Q: What is the target?

A: Histone H1 from a Bacteroidota bacterium, possibly just one domain of it.

Q: I have its sequence and that of a 64-residue minibinder.

Target: MAKRYEELEKLVSEVLVDLRKFYDDGNKAAGTRARKGLLALKNWAHEVRKEISAHRAAAEDSKKPASKAPAKPAAKKPASKKK

Starting binder: AFLKYIKKIFKLTDEAIKELKKVVKKLKKKGNKNKLKKEFKGLKKEVKEVIAELEELKKIIKEF

In silico complex, binder last:
Amino acid sequence: MAKRYEELEKLVSEVLVDLRKFYDDGNKAAGTRARKGLLALKNWAHEVRKEISAHRAAAEDSKKPASKAPAKPAAKKPASKKK
Amino acid sequence: AFLKYIKKIFKLTDEAIKELKKVVKKLKKKGNKNKLKKEFKGLKKEVKEVIAELEELKKIIKEF
Repeated sequence: MAKRYEELEKLVSEVLVDLRKFYDDGNKAAGTRARKGLLALKNWAHEVRKEISAHRAAAEDSKKPASKAPAKPAAKKPASKKK
Repeated sequence: AFLKYIKKIFKLTDEAIKELKKVVKKLKKKGNKNKLKKEFKGLKKEVKEVIAELEELKKIIKEF
């Protein structure tokens, strides 16, 4: 199973190679691949942030090892308070 | 285990940022007088956006 830092290393390595081919050779195909890799890096960063958020939520629950549902009730925000 | 995992991500993310900043310099330098000026400018912007995302990730890990 690849870990996030292994994914990062792979993505960065591939992107750097393609960017170099683009700015050194003017290779438009490499530029297109680099753009895909840059998008993958952005997605990677978002996924890691999700993992951190999930871990923080789990750590809060671990204060109650047999914890049930979330500590706060389901937030029922009326869509509108207009009468 | 999670903290150790995240700290390794921080280190490698920092290294990635440094490499991407070098690329920004190359794109700026080579793109100013290149027929592919729009492509260089677009890629430079996208690389900068990734750098910003990675910097934000580092900040989040640091607060952990």

Where do they meet?

A: The binder's two helices lie along a largely helical site, with target Phe22 and Tyr23 at one end and Ile52, His55 and Arg56 at the other. Every structure and binding effect here comes from computation, not experiment. Each variant is built on and compared with the current lead, which only an improvement replaces.

Q: Is predicted binding impaired by Phe2→Leu/Leu27→Ile in the binder?

A: Yes, impaired. Leu2 keeps target His55 but loses Ile52, while Ile27 keeps target Tyr23 but loses Phe22. Thinner hydrophobic cover at both ends may be the cost.

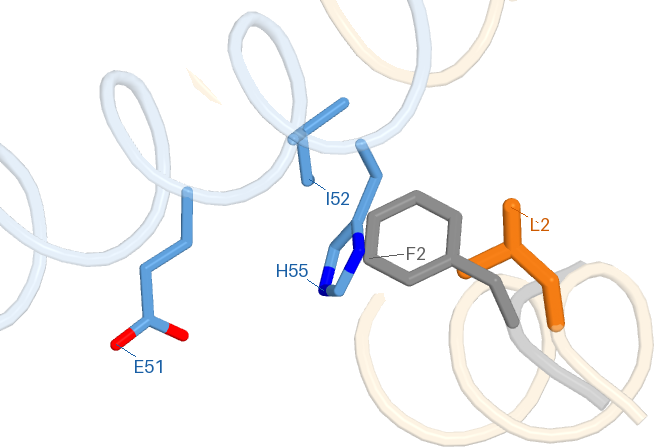
Phe2→Leu near target Glu51, Ile52 and His55, with the old side chain gray, the new orange and target residues blue. Each close-up shows one of several predicted models, with close polar atoms joined by dashes; only those that persist from model to model count as bonds in the text.

Q: With Val50→Ile/Glu63→Gln, would the modelled complex be more or less stable?

A: About equally stable. Ile50 meets target Leu38, Leu41 and Lys42 as valine does, so an extra methyl seems tolerated. Gln63 gives up only a marginal contact with target Arg56.

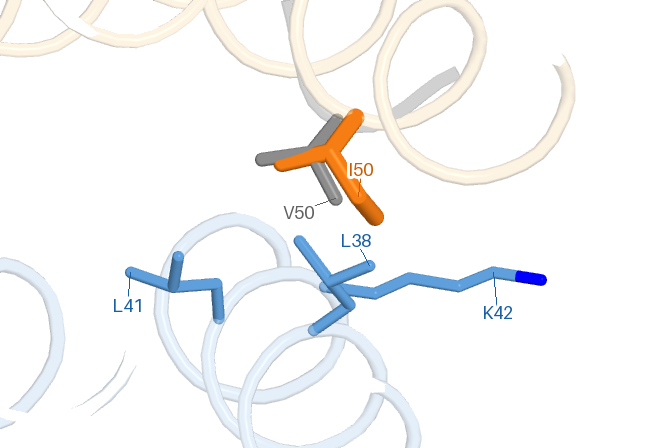
Val50→Ile beside target Leu38, Leu41 and Lys42.

Q: Assume Leu12→Ile/Phe64→Asp. Is binding predicted to drop?

A: No, it should stay level. Ile12 adds target Leu8 to its neighbours Tyr5 and Glu9. Asp64 trades the ring's contacts with target Ile52 and His55 for a salt bridge to Arg56, perhaps an even exchange.

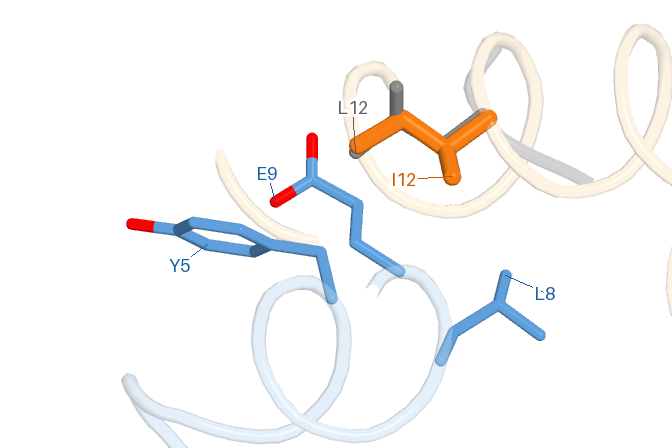
Leu12→Ile beside target Tyr5, Leu8 and Glu9.

Q: Can I order Ile60→Asp/Phe64→Tyr without expecting to lose binding?

A: Yes, it is predicted to hold steady. Asp60 leaves target Ile52 and forms a salt bridge with Arg49, as does binder Glu56. Tyr64 hydrogen-bonds to target His55, where phenylalanine simply rests. The polar gains may just offset lost hydrophobic contact.

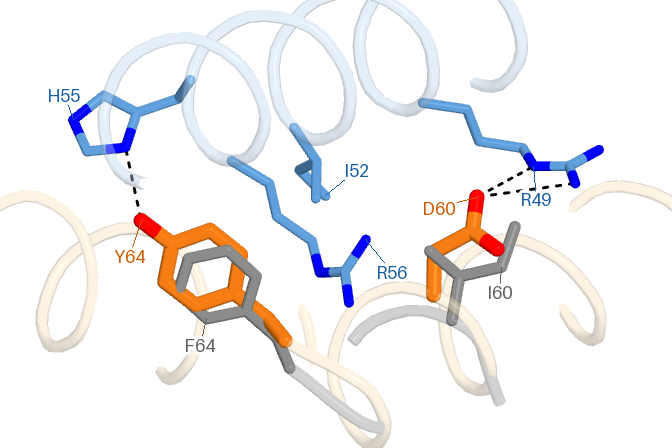
Ile60→Asp/Phe64→Tyr among target Arg49, Ile52, His55 and Arg56.

Q: Does Leu20→Ile/Val50→Trp impair computed binding?

A: Yes, severely. Ile20 sits more firmly against target Leu16. Trp50 hydrogen-bonds to the backbone of target Leu41 but loses Leu38, and contacts vanish at both ends of the site. The bulky ring may shift the binder, though the pairing leaves that uncertain.

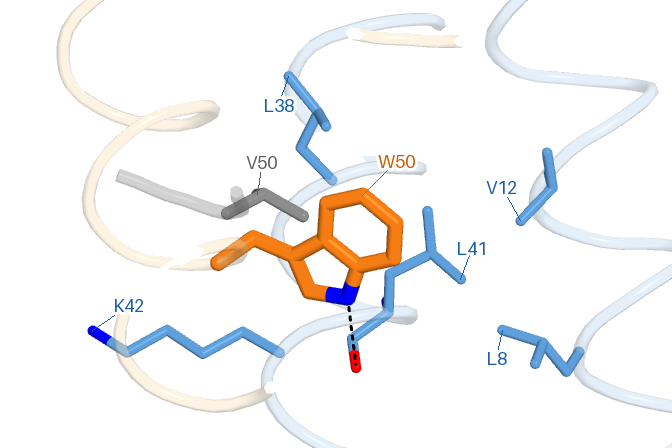
Val50→Trp with target Leu8, Val12, Leu38, Leu41 and Lys42.

Q: If Gly42→Leu/Phe64→Tyr went in, would predicted stability rise or fall?

A: It rises, making this the current lead. Leu42 lies against target Arg35, which glycine hardly reaches, and leucine generally suits a helix better. Tyr64 again hydrogen-bonds to target His55. Neither change appears alone, so the credit stays with the pair.

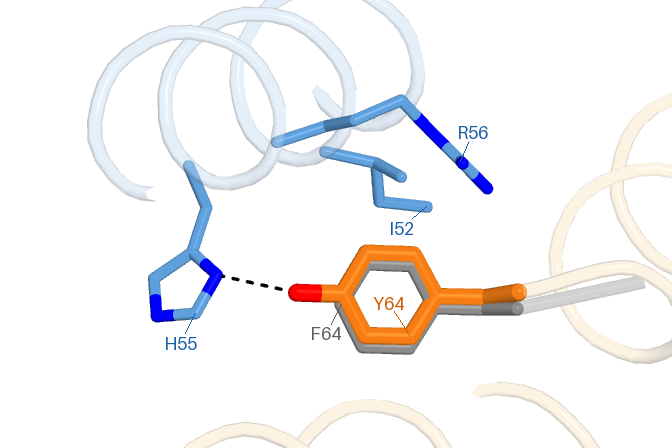
Phe64→Tyr beside target Ile52, His55 and Arg56.

Q: Suppose Leu12→Met/Glu46→Tyr are introduced. Is a drop predicted?

A: No, binding stays about level. Met12 keeps target Tyr5 and Glu9. Tyr46 forfeits the salt bridge to target Arg35 but lies against it and Leu38, which may compensate.

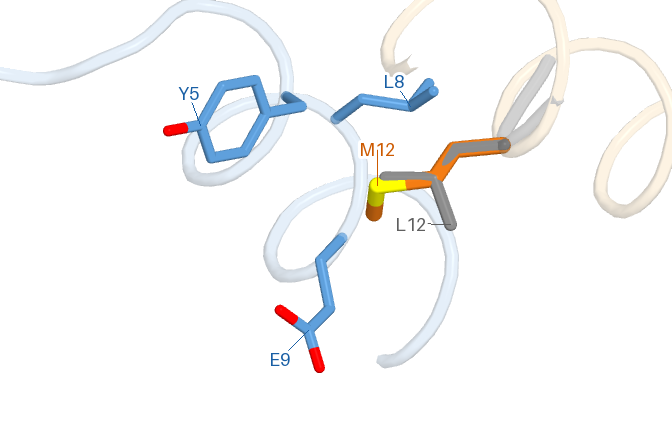
Leu12→Met near target Tyr5, Leu8 and Glu9.

Q: Can I order Phe2→Tyr/Ile60→Asp without worrying about predicted binding?

A: Yes, it should improve, and this becomes the current lead. Both positions let go of target Ile52, with Tyr2 staying on His55. Asp60 and binder Glu56 gain salt bridges to target Arg49. That charge pairing plausibly helps, but it also appears in the earlier, level Asp60 variant, so it is not a full explanation.

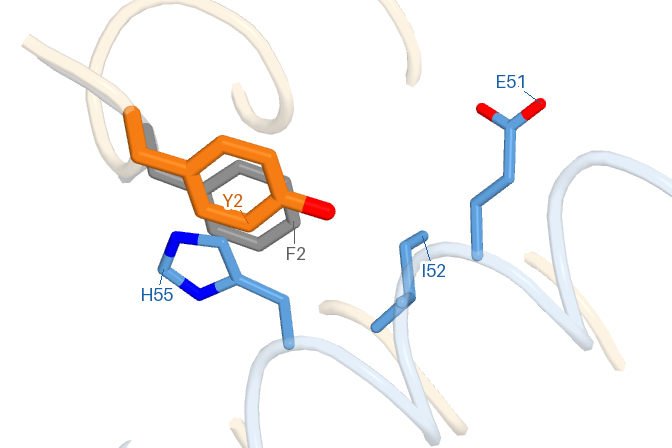
Phe2→Tyr near target Glu51, Ile52 and His55.

Q: Is modelled binding impaired by Tyr5→Phe/Lys8→Arg?

A: Yes, it weakens. Arg8 meets target Tyr5 just as lysine does. Binder Phe5 gains target Met1 but loses Lys3 and the hydrogen bond to the Arg4 backbone, which suggests the missing hydroxyl matters.

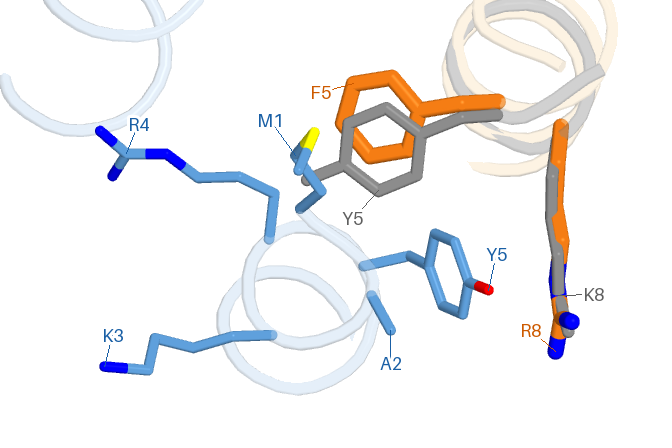
Tyr5→Phe/Lys8→Arg beside target Met1 through Tyr5.

Q: Would Ile9→Leu/Lys30→Ala make the computed complex more or less stable?

A: Less stable. Leu9 swaps target Val48 for Arg4 and Trp44. Ala30 loses the salt bridge to target Asp24 and most contact with Tyr23. Either could be responsible.

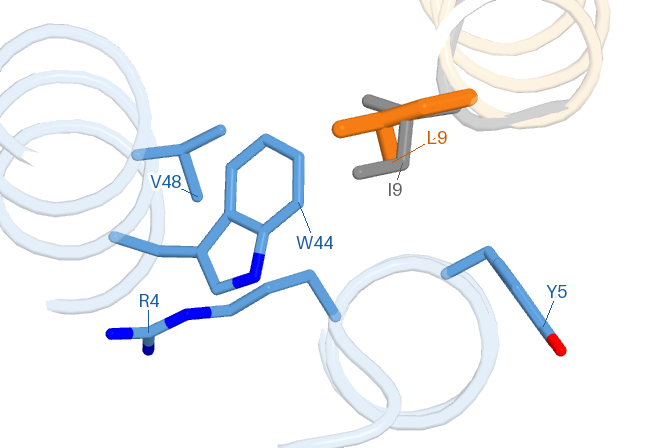
Ile9→Leu among target Arg4, Tyr5, Trp44 and Val48.

Q: Assume Leu27→Phe/Val47→Leu. Is binding predicted to fall?

A: Yes, it falls. Phe27 still meets target Phe22 and Tyr23, and Leu47 still meets target Leu19 and Leu38. The contacts don't explain the decline, though larger side chains may fit less comfortably.

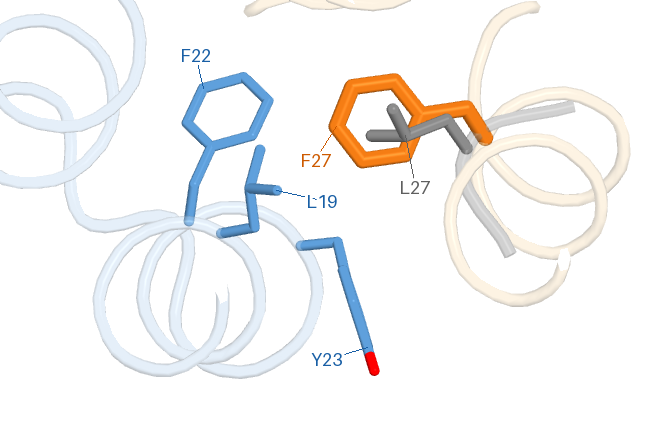
Leu27→Phe near target Leu19, Phe22 and Tyr23.

Q: Is Val23→Thr/Glu46→Arg safe to order, going by the predictions?

A: Yes, binding should hold. Binder Thr23 keeps target Leu19 but loses Tyr23. Arg46 abandons the salt bridge to target Arg35 and only grazes Leu38. As with Tyr46, that bridge looks dispensable.

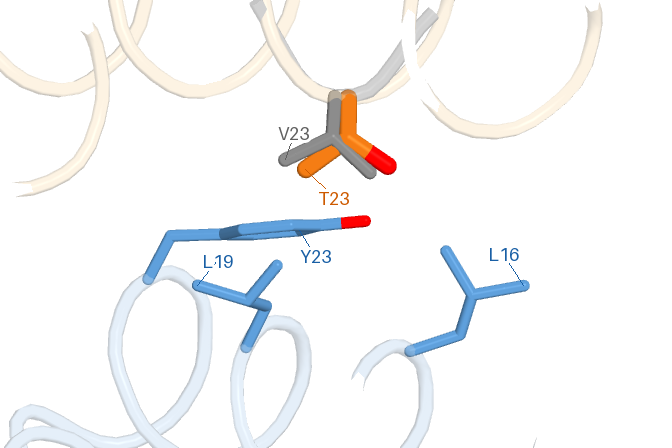
Val23→Thr near target Leu16, Leu19 and Tyr23.

Q: Is predicted binding harmed by Ile6→Val/Glu49→Pro?

A: Yes, greatly. Val6 still touches target Ile52, while Pro49 loses the salt bridge to target Lys42. That bridge also disappears in variants that hold level, so proline distorting the second helix is the likelier cause.

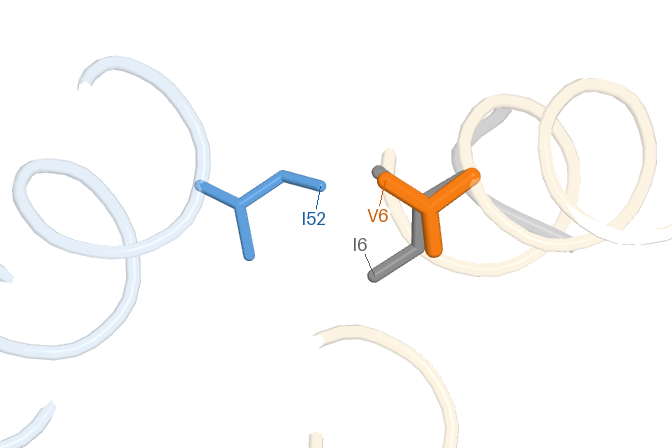
Ile6→Val beside target Ile52.

Q: With Thr13→Val/Leu43→Ala, is the modelled complex more or less stable?

A: Less stable. Val13 makes firmer contact with target Leu8 and Trp44, but Ala43 retains only target Phe22, losing Leu19 and Arg35. The short side chain probably leaves a gap.

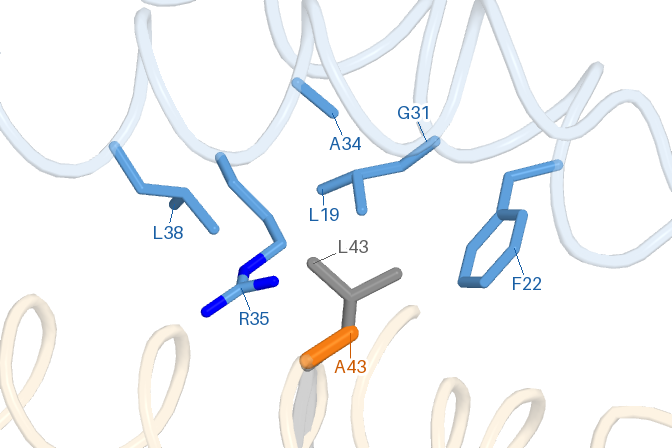
Leu43→Ala amid target Leu19, Phe22, Gly31, Ala34, Arg35 and Leu38.

Q: Take Tyr2→Trp/Phe40→Leu. Is binding expected to drop?

A: Yes, sharply. Trp2 reaches target Ile52 and hydrogen-bonds to His55, although binder Ile6 loses Ile52. Leu40 keeps target Phe22 but not Tyr23. Losing a ring that spans both aromatics may outweigh any gain.

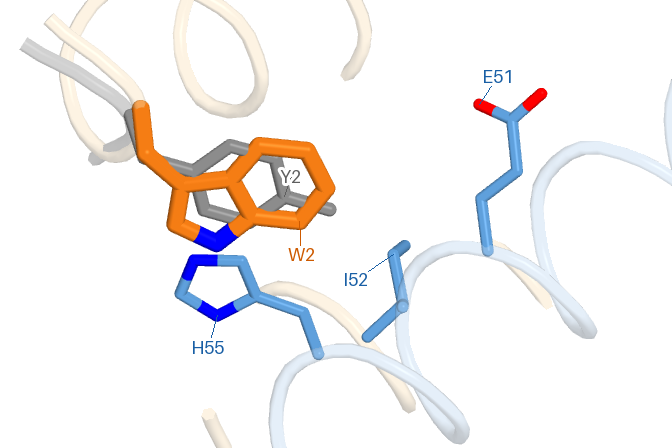
Tyr2→Trp near target Glu51, Ile52 and His55.

Q: Can I order Tyr2→Lys/Leu43→Val and expect to keep binding?

A: No, it is predicted to drop. Lys2 leaves target His55 and finds no lasting partner, and binder Tyr5 loses its hydrogen bond to target Arg4. Val43, like alanine, misses target Leu19, again suggesting that reach matters.

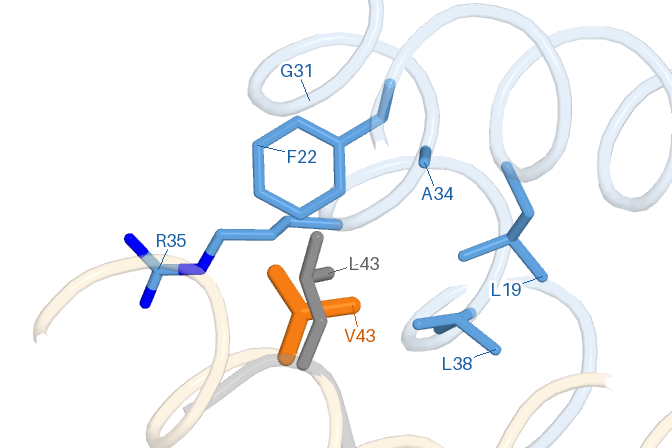
Leu43→Val amid target Leu19, Phe22, Gly31, Ala34, Arg35 and Leu38.

Q: Is computed binding impaired by Leu42→Val/Tyr64→Trp?

A: Yes, it is reduced. Val42 still touches target Arg35, and Trp64 still covers target Ile52, His55 and Arg56, but the hydrogen bond to His55 goes. That loss, or valine's poorer fit to a helix, could account for it.

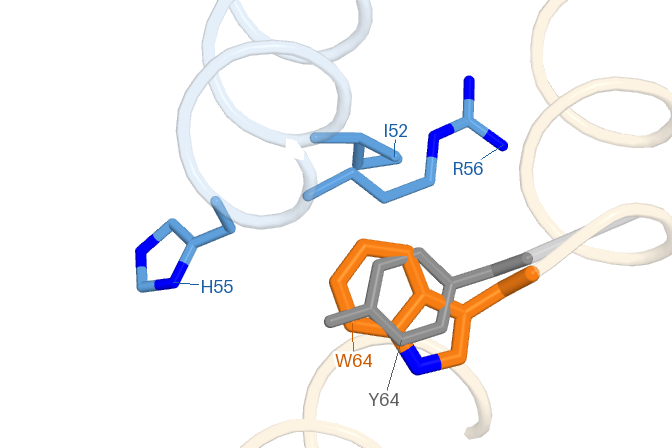
Tyr64→Trp beside target Ile52, His55 and Arg56.

Q: Would Leu27→Lys/Phe40→His leave the predicted complex more or less stable?

A: Far less stable. Lys27 leaves target Phe22 and Tyr23 for a salt bridge to Asp24, while binder Lys30 loses its own. His40 touches both target rings but is more polar than phenylalanine. This patch seems to need hydrophobic partners.

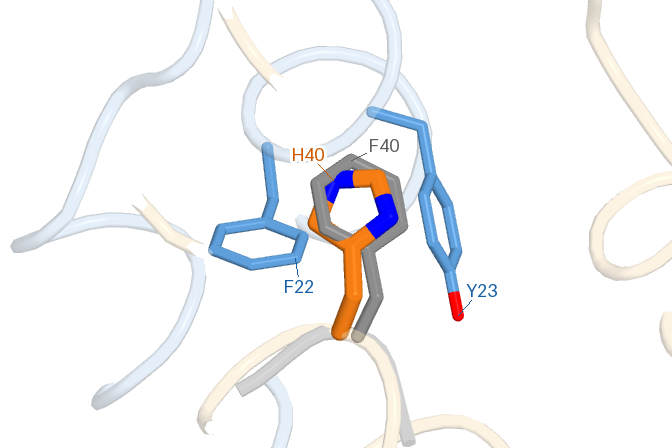
Phe40→His beside target Phe22 and Tyr23.

Q: Which design comes out best overall?

A: The one carrying Phe2→Tyr/Gly42→Leu/Ile60→Asp/Phe64→Tyr, with a confidently modelled interface and better predicted binding than the start.

Final binder: AYLKYIKKIFKLTDEAIKELKKVVKKLKKKGNKNKLKKEFKLLKKEVKEVIAELEELKKDIKEY

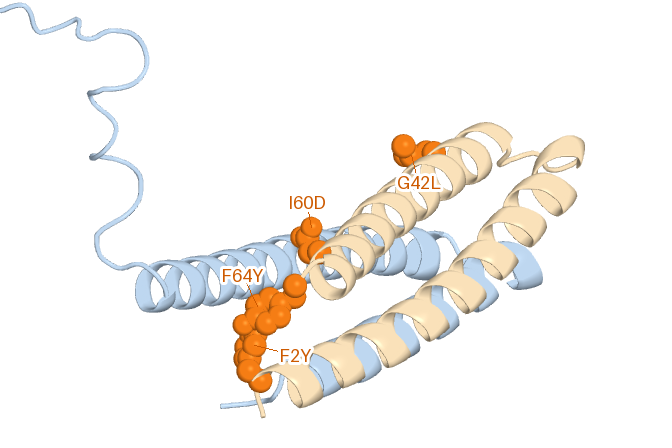
The final complex, with the target pale blue, the binder pale orange and side chains that differ from the start as orange spheres.

Q: What does this target want from a binder?

A: With the caution that every change comes paired, the predictions favor a hydrophobic core with polar partners at its edges. Binder Leu27 and Phe40 cover target Phe22 and Tyr23, Leu43 reaches target Leu19, and modest aliphatic side chains at binder positions 9, 47 and 50 fill the middle. Binder Leu42 suits target Arg35.

At the edges, they favor binder tyrosines at position 5 for the target Arg4 backbone and at 2 and 64 for His55, with acidic residues at 56 and 60 facing target Arg49. Binder positions 12 and 46 look tolerant. They disfavor proline within the second helix, tryptophan at binder position 50, shortening Leu43, and smaller or polar replacements against the target's Phe22 and Tyr23.